The starting design is a 70-residue helical minibinder set against Calfumirin-1 from Dictyostelium. Every structure here is a prediction, and every statement about binding is inferred from those structures, with nothing measured.

Target sequence: MASTQNIVEEVQKMLDTYDTNKDGEITKAEAVEYFKGKKAFNPERSAIYLFQVYDKDNDGKITIKELAGDIDFDKALKEYKEKQAKSKQQEAEVEEDIEAFILRHNKDDNTDITKDELIQGFKETGAKDPEKSANFILTEMDTNKDGTITVKELRVYYQKVQKLLNPDQ

Starting binder: MSEETIEALRFIRDLFRIILKRQGLKEAQEFLKKIMKNVTDPRAAFIIYGFRAKGEYLEKKREEAEEDNQ

A model of the two together, with the target as the first chain:
Amino acid sequence: MASTQNIVEEVQKMLDTYDTNKDGEITKAEAVEYFKGKKAFNPERSAIYLFQVYDKDNDGKITIKELAGDIDFDKALKEYKEKQAKSKQQEAEVEEDIEAFILRHNKDDNTDITKDELIQGFKETGAKDPEKSANFILTEMDTNKDGTITVKELRVYYQKVQKLLNPDQ
Amino acid sequence: MSEETIEALRFIRDLFRIILKRQGLKEAQEFLKKIMKNVTDPRAAFIIYGFRAKGEYLEKKREEAEEDNQ
């Protein structure tokens, strides 16, 4: 069964594609302009076909109800937009976490984190056994086995941490 | 890690951010040091280390914004 999010995504995609004046309805004129913009061979015929498929009441408009059916589209769209904005904020926080970690080690353009730098960070944070902790983390994170933690490895790590500490609601 | 540990880490993060805003970076870092004394799981320790790094970053960005706003 398709989820409400999938339906909202598809309906929003059609509106973004065809509803050029953003009034929540697709008119034949809007569809013709869309197909002209895509350099379709016959924009008017393409629009006629679209309307034959979707304009169930033949009023010259394709509405959200005709595309989405009986779901509460306004509520679902609001929830989708809130989730999308949260996801983008989470991505930005991951990049901040990476930058914060690298800046802490006072590096120029070299972003790889060495074992000694990990040990020092654990010491400064108050770890009981900084070297043991650093060795464990390197074993878990150093996927290319070069003895350092790269930005790529940090990103994967912080993406996991972000999801762990900020569960979906 | 256990769900209890994850909940504790979320609480520690939120409290650290409150202390950072209200009392400053030094007090927030001392809070993390007190917490860290009792942490045995290296994965939890590394997450807390990340909280410290983020606090330093946020404080640096606050100071830069203050200077630019002169």

The binder's third helix forms most of the interface, with Phe46 and Tyr49 against a hydrophobic patch around the target's Phe101 and Phe122. Its second helix meets the target's Thr125 and the loop that follows, and its first reaches the target's C-terminal end. Throughout, residues numbered up to 70 are the binder's, and higher numbers are the target's.

The first step is Y49L, on the third helix. Tyr49 lies against Phe101, Arg104, Leu118, Gly121 and Phe122 and hydrogen-bonds to His105. Were the binder to take on this edit, the predicted result would be an improvement in binding. Leucine gives up that bond but still contacts Phe101, His105, Gly121 and Phe122, while Arg52 gains a hydrogen bond to Thr125. A more compact hydrophobe may let the helix settle better. This variant becomes the current lead.

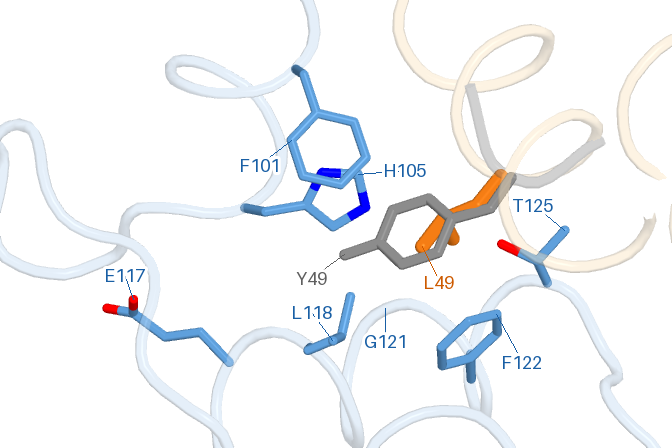
Y49L near Phe101, His105 and Phe122, with the old side chain gray, the new one orange and target residues blue. These views use one predicted model apiece and draw its polar contacts as dashes; the text counts only contacts that most of the models share.

K54M replaces a third-helix lysine that forms salt bridges with Glu96 and Asp97. When it is introduced, the modelled complex is weaker. Methionine touches both acids and Ala100 but cannot pair with their charges, which likely explains the loss. Lys54 stays.

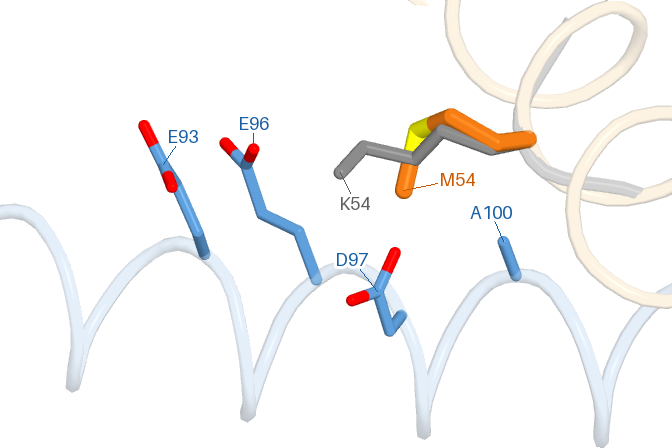
K54M beside Glu96, Asp97 and Ala100.

I47R changes a third-helix residue that rests on Val161. It leaves the binder's predicted hold far looser than the current lead's. The variant has no reliable placement on the target, so its contacts cannot be read. A long, charged side chain is plausibly a poor match for this greasy surface. Ile47 stays.

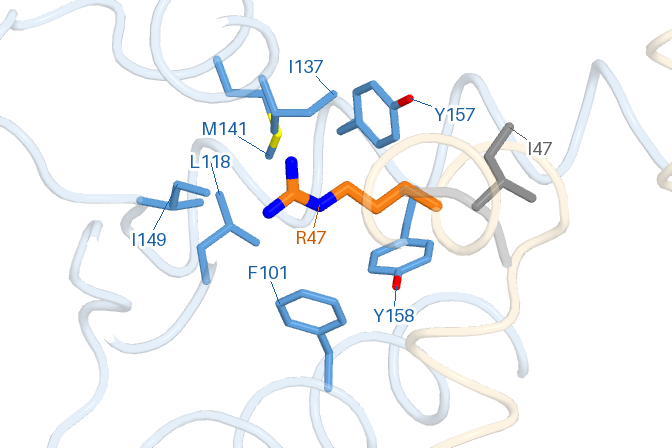
I47R, overlaid on the earlier design's pose, near Ile137, Met141, Tyr157 and Tyr158.

F46Y adds a hydroxyl to the ring enclosed by Phe101, Leu118, Phe122, Ile137, Met141 and Tyr157. Adopting it would bring a loss of predicted binding. Tyrosine has the same neighbours and makes no hydrogen bond to them, so the cost probably comes from burying an unpaired polar group. The edit is dropped.

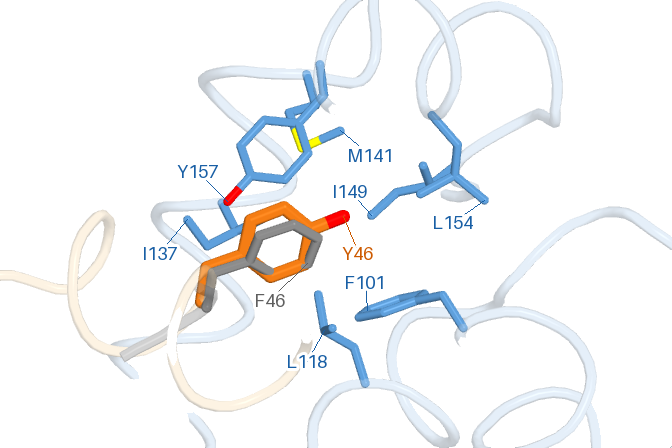
F46Y among Phe101, Leu118, Ile137 and Tyr157.

R52M removes a third-helix arginine that hydrogen-bonds to Thr125 and the Glu124 backbone, forms a salt bridge with Glu124, and sits close to Arg104. With it introduced, the computed complex is tighter. Methionine lies against Arg104 and Thr125, and Leu49 now reaches Thr125 too. Relief of the repulsion between two arginines seems to outweigh the lost polar bonds. The current lead now carries Y49L and R52M.

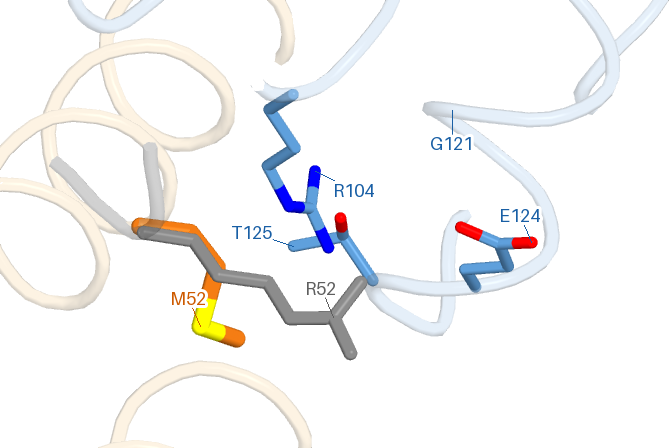
R52M beside Arg104, Glu124 and Thr125.

The next step pairs R10M with L49N. Arg10, on the first helix, hydrogen-bonds to the Leu164 backbone and touches Leu165 and Pro167, while Leu49 sits against Phe101 and Phe122. The pair leaves the predicted hold looser. Met10 loses the backbone bond. Asn49 hydrogen-bonds to Arg104, His105 and Thr125 but leaves Phe101. Either edit could be responsible, and neither is kept.

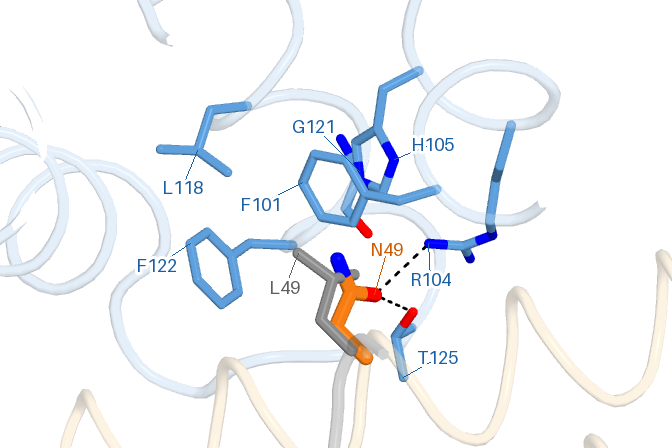
L49N near Arg104, His105, Phe122 and Thr125.

M36A shortens a second-helix side chain that covers Phe122, Thr125, Gly126 and Ala127. Were the binder to take it on, predicted binding would be about the same. Alanine retains only Thr125 from that set, but backbone hydrogen bonds appear from Ala36 to Lys128 and from Lys37 to Gly126, perhaps offsetting the lost packing. The current lead keeps Met36.

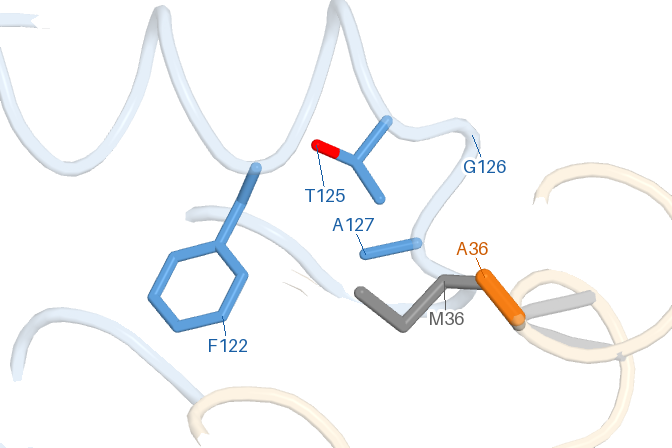
M36A beside Phe122, Thr125, Gly126 and Ala127.

L32R and L49M come together. Leu32, on the second helix, only grazes Thr125, and Leu49 fills its hydrophobic site. When both are introduced, the modelled complex is much weaker. Met49 keeps all of leucine's partners. Arg32 hydrogen-bonds to the Glu124 backbone but brings positive charge back near Arg104. That repulsion is a plausible cause, though the edits are not separated. Both are dropped.

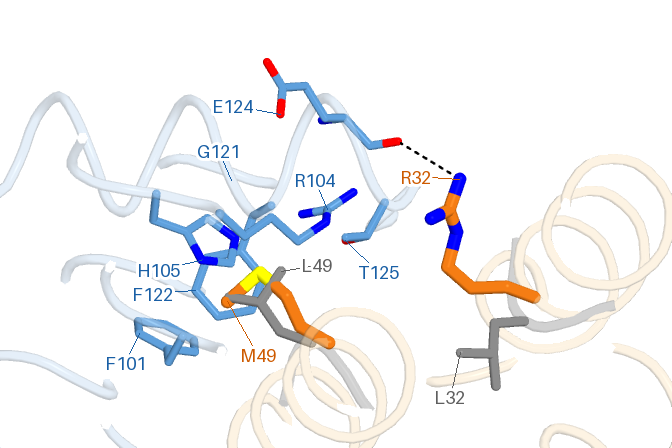
L49M and L32R near Phe101, Arg104, Glu124 and Thr125.

L49Y restores the starting residue where leucine touches Phe101, His105, Gly121, Phe122 and Thr125. It leaves the computed hold looser than the current lead's. Tyrosine regains Leu118 and the His105 hydrogen bond, but Lys33, Ala45 and Ile47 each lose a target contact. As in the first step, the larger ring seems to hinder the fit around it. Leu49 stays.

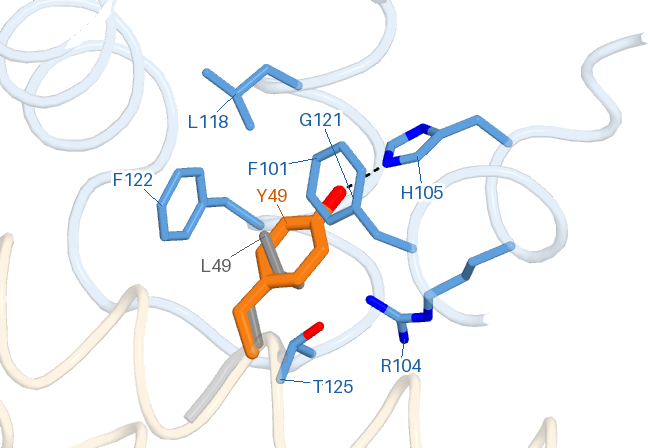
L49Y among Phe101, His105, Leu118 and Phe122.

F46M puts a flexible chain in place of the ring that spans the pocket from Phe101 to Met141. Taking it on would make no real change in predicted binding. Methionine holds Phe101, Phe122, Ile137 and Tyr157 while losing Leu118 and Met141, suggesting that the pocket needs nonpolar bulk more than an aromatic ring. The current lead is unchanged.

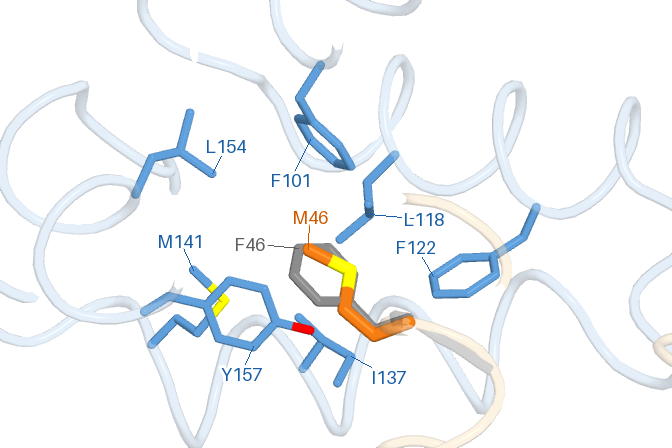
F46M among Phe101, Phe122, Ile137 and Tyr157.

L9F and R10D both alter the first helix, where Leu9 brushes Leu165 and Arg10 bonds to the Leu164 backbone. With the two introduced, the predicted complex is far weaker. Phe9 and Asp10 scarcely reach Leu165, and Arg13 loses its hydrogen bonds to Leu165 and Asn166. Aspartate cannot donate a bond to a backbone carbonyl as arginine can, although Phe9 may share the blame. Neither is kept.

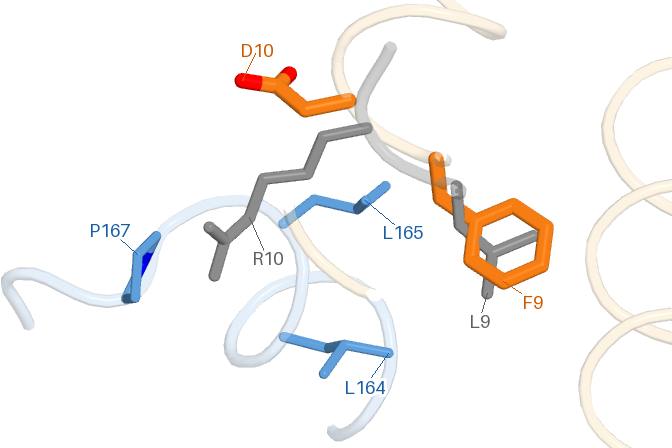
R10D and L9F near Leu164, Leu165 and Pro167.

F46A cuts the ring in the hydrophobic pocket back to a methyl group. It leaves the modelled hold looser. Alanine touches only Ile137, and the space left empty is the likely cost. Phe46 stays.

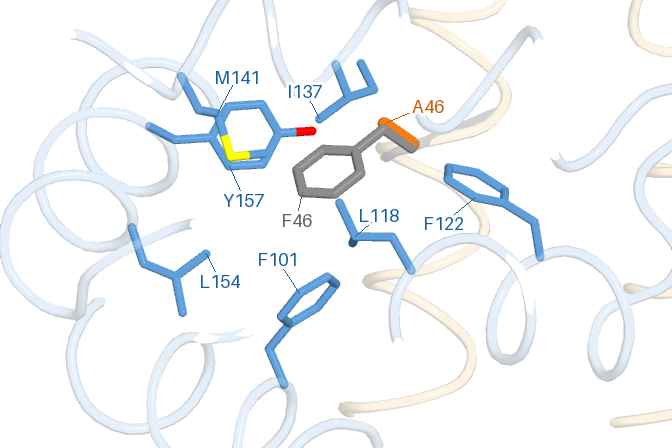
F46A among Phe101, Phe122, Ile137 and Met141.

F46E swaps the same enclosed ring for an acid. Were the binder to take it on, a large loss of binding would be expected. Glutamate still reaches Phe101, Ile137, Met141 and Tyr157, but it finds no partner for its charge. Burying that charge appears costlier than leaving the pocket empty. The edit is dropped.

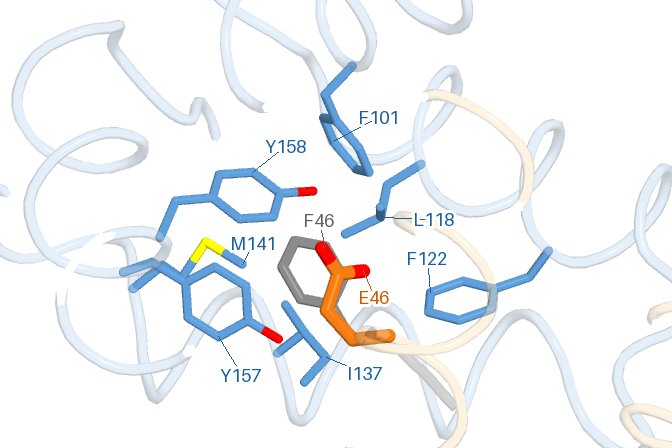
F46E among Phe101, Ile137, Met141 and Tyr157.

L49A trims the leucine that rests on Phe101, His105, Gly121, Phe122 and Thr125. When it is introduced, the computed complex is weaker. Only Thr125 remains in reach. Taken with the tyrosine results, this suggests a site suited to a medium-sized hydrophobe. Leu49 stays.

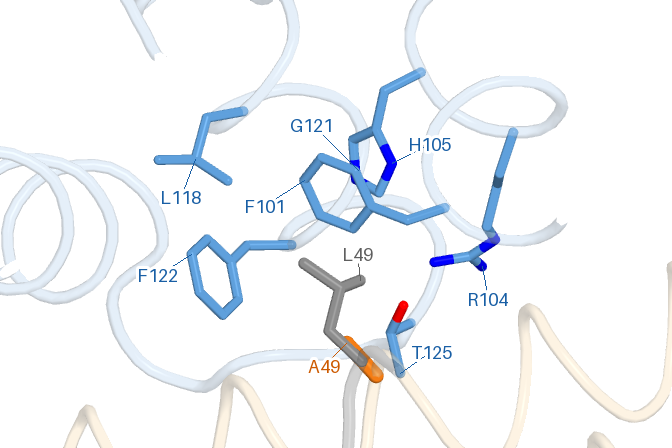
L49A near Phe101, His105, Phe122 and Thr125.

K37G is combined with F46M. Lys37, on the second helix, makes only glancing contact with Gly126 and Lys128, while Phe46 fills the pocket. Together the edits leave the predicted hold tighter. Gly37 makes a backbone hydrogen bond to Gly126, and Met46 packs as it did before. Since F46M alone made little difference, the gain probably depends on K37G, by itself or in combination. Glycine may let the backbone approach the loop, and it removes a positive charge near Lys128. Both edits join the current lead.

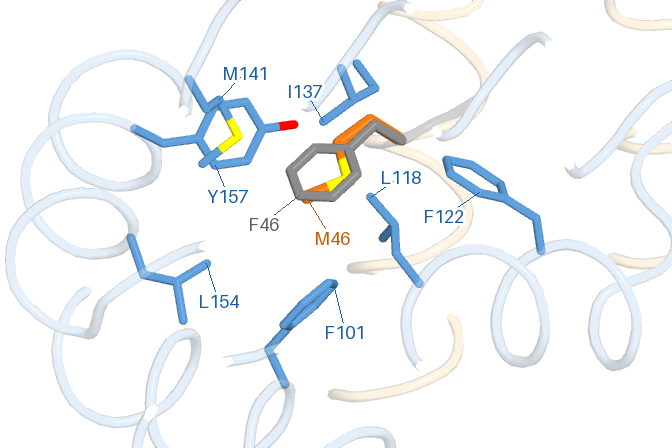
F46M in the pocket lined by Phe101, Phe122, Ile137 and Tyr157.

A45I and E56Q change the third helix, where Ala45 touches Phe122 and Glu56 forms a salt bridge with Arg104. Adopting both would bring a large loss of predicted binding. Ile45 still meets Phe122, but Met36 loses it, and the bond between Gly37 and Gly126 disappears. Gln56 keeps a hydrogen bond to Arg104 without the charge pairing. Crowding, the lost salt bridge or both may be at fault. Neither edit is kept.

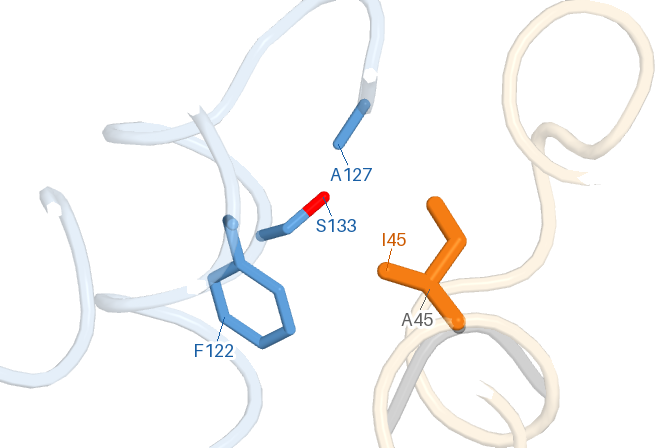
A45I near Phe122, Ala127 and Ser133.

K60R alters a third-helix lysine that just brushes Leu103. When it is introduced, the modelled complex is essentially no different. Arginine makes no lasting target contact, as fits a position at the rim of the interface. Lys60 stays.

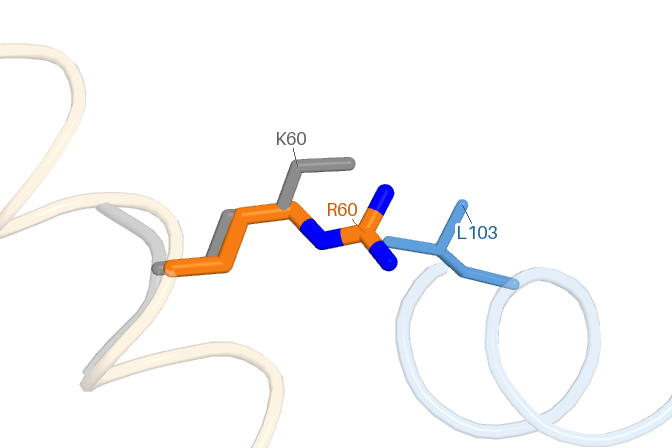
K60R near Leu103.

R10I is paired with L49W. Arg10 now hydrogen-bonds to the backbones of Leu164 and Leu165, and Leu49 remains against Phe101 and Phe122. The pair leaves the predicted hold far looser. Ile10 touches only Leu165. Trp49 adds Arg104 and Leu118, but the bond between Gly37 and Gly126 is lost. Missing backbone bonds and an oversized ring could each contribute, and both edits are dropped.

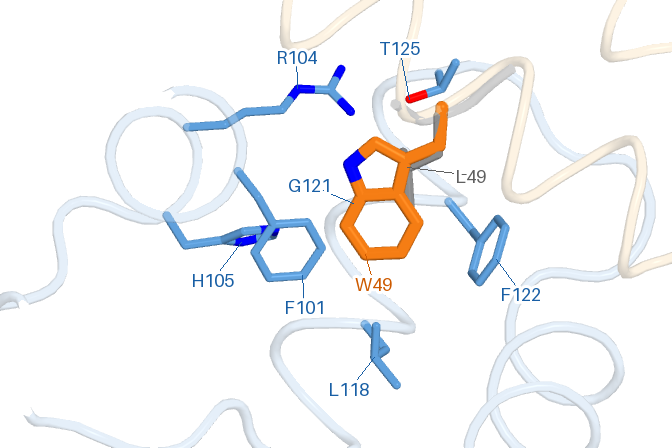
L49W among Phe101, Arg104, His105 and Phe122.

The best design overall carries K37G, F46M, Y49L and R52M. It is predicted to bind far better than the start, with a confidently modelled interface.

Final binder: MSEETIEALRFIRDLFRIILKRQGLKEAQEFLKKIMGNVTDPRAAMIILGFMAKGEYLEKKREEAEEDNQ

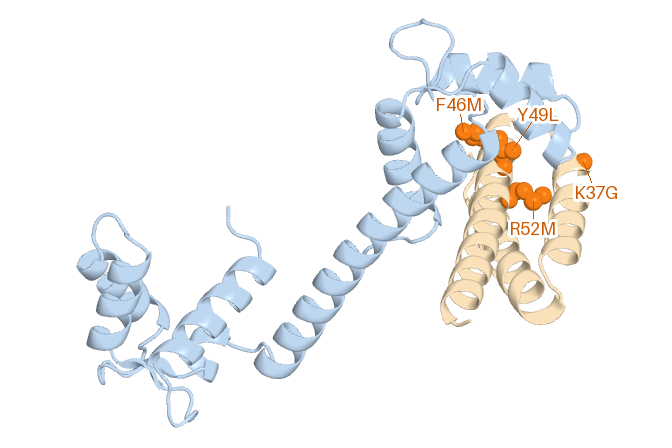
The final complex, with the target pale blue, the binder pale orange and the side chains that differ from the start as orange spheres.

For this target, the predictions favor a nonpolar core on the binder's third helix. Position 46 does best with phenylalanine or methionine, and suffers from a hydroxyl, an empty pocket or, most of all, an acid. Position 49 prefers leucine to both alanine and tyrosine, and position 47 prefers isoleucine to arginine.

Around that core, the predictions favor charges that complement the target: lysine at 54 facing Glu96 and Asp97, and methionine instead of arginine at 52 beside Arg104. Glycine at 37 appears to help the backbone meet the Gly126 loop, while positions 36 and 60 tolerate the changes tried. On the weaker evidence of paired edits, it seems best to keep Arg10 bonded to the target's C-terminal backbone, Ala45 small and Glu56 paired with Arg104, and to avoid arginine at 32.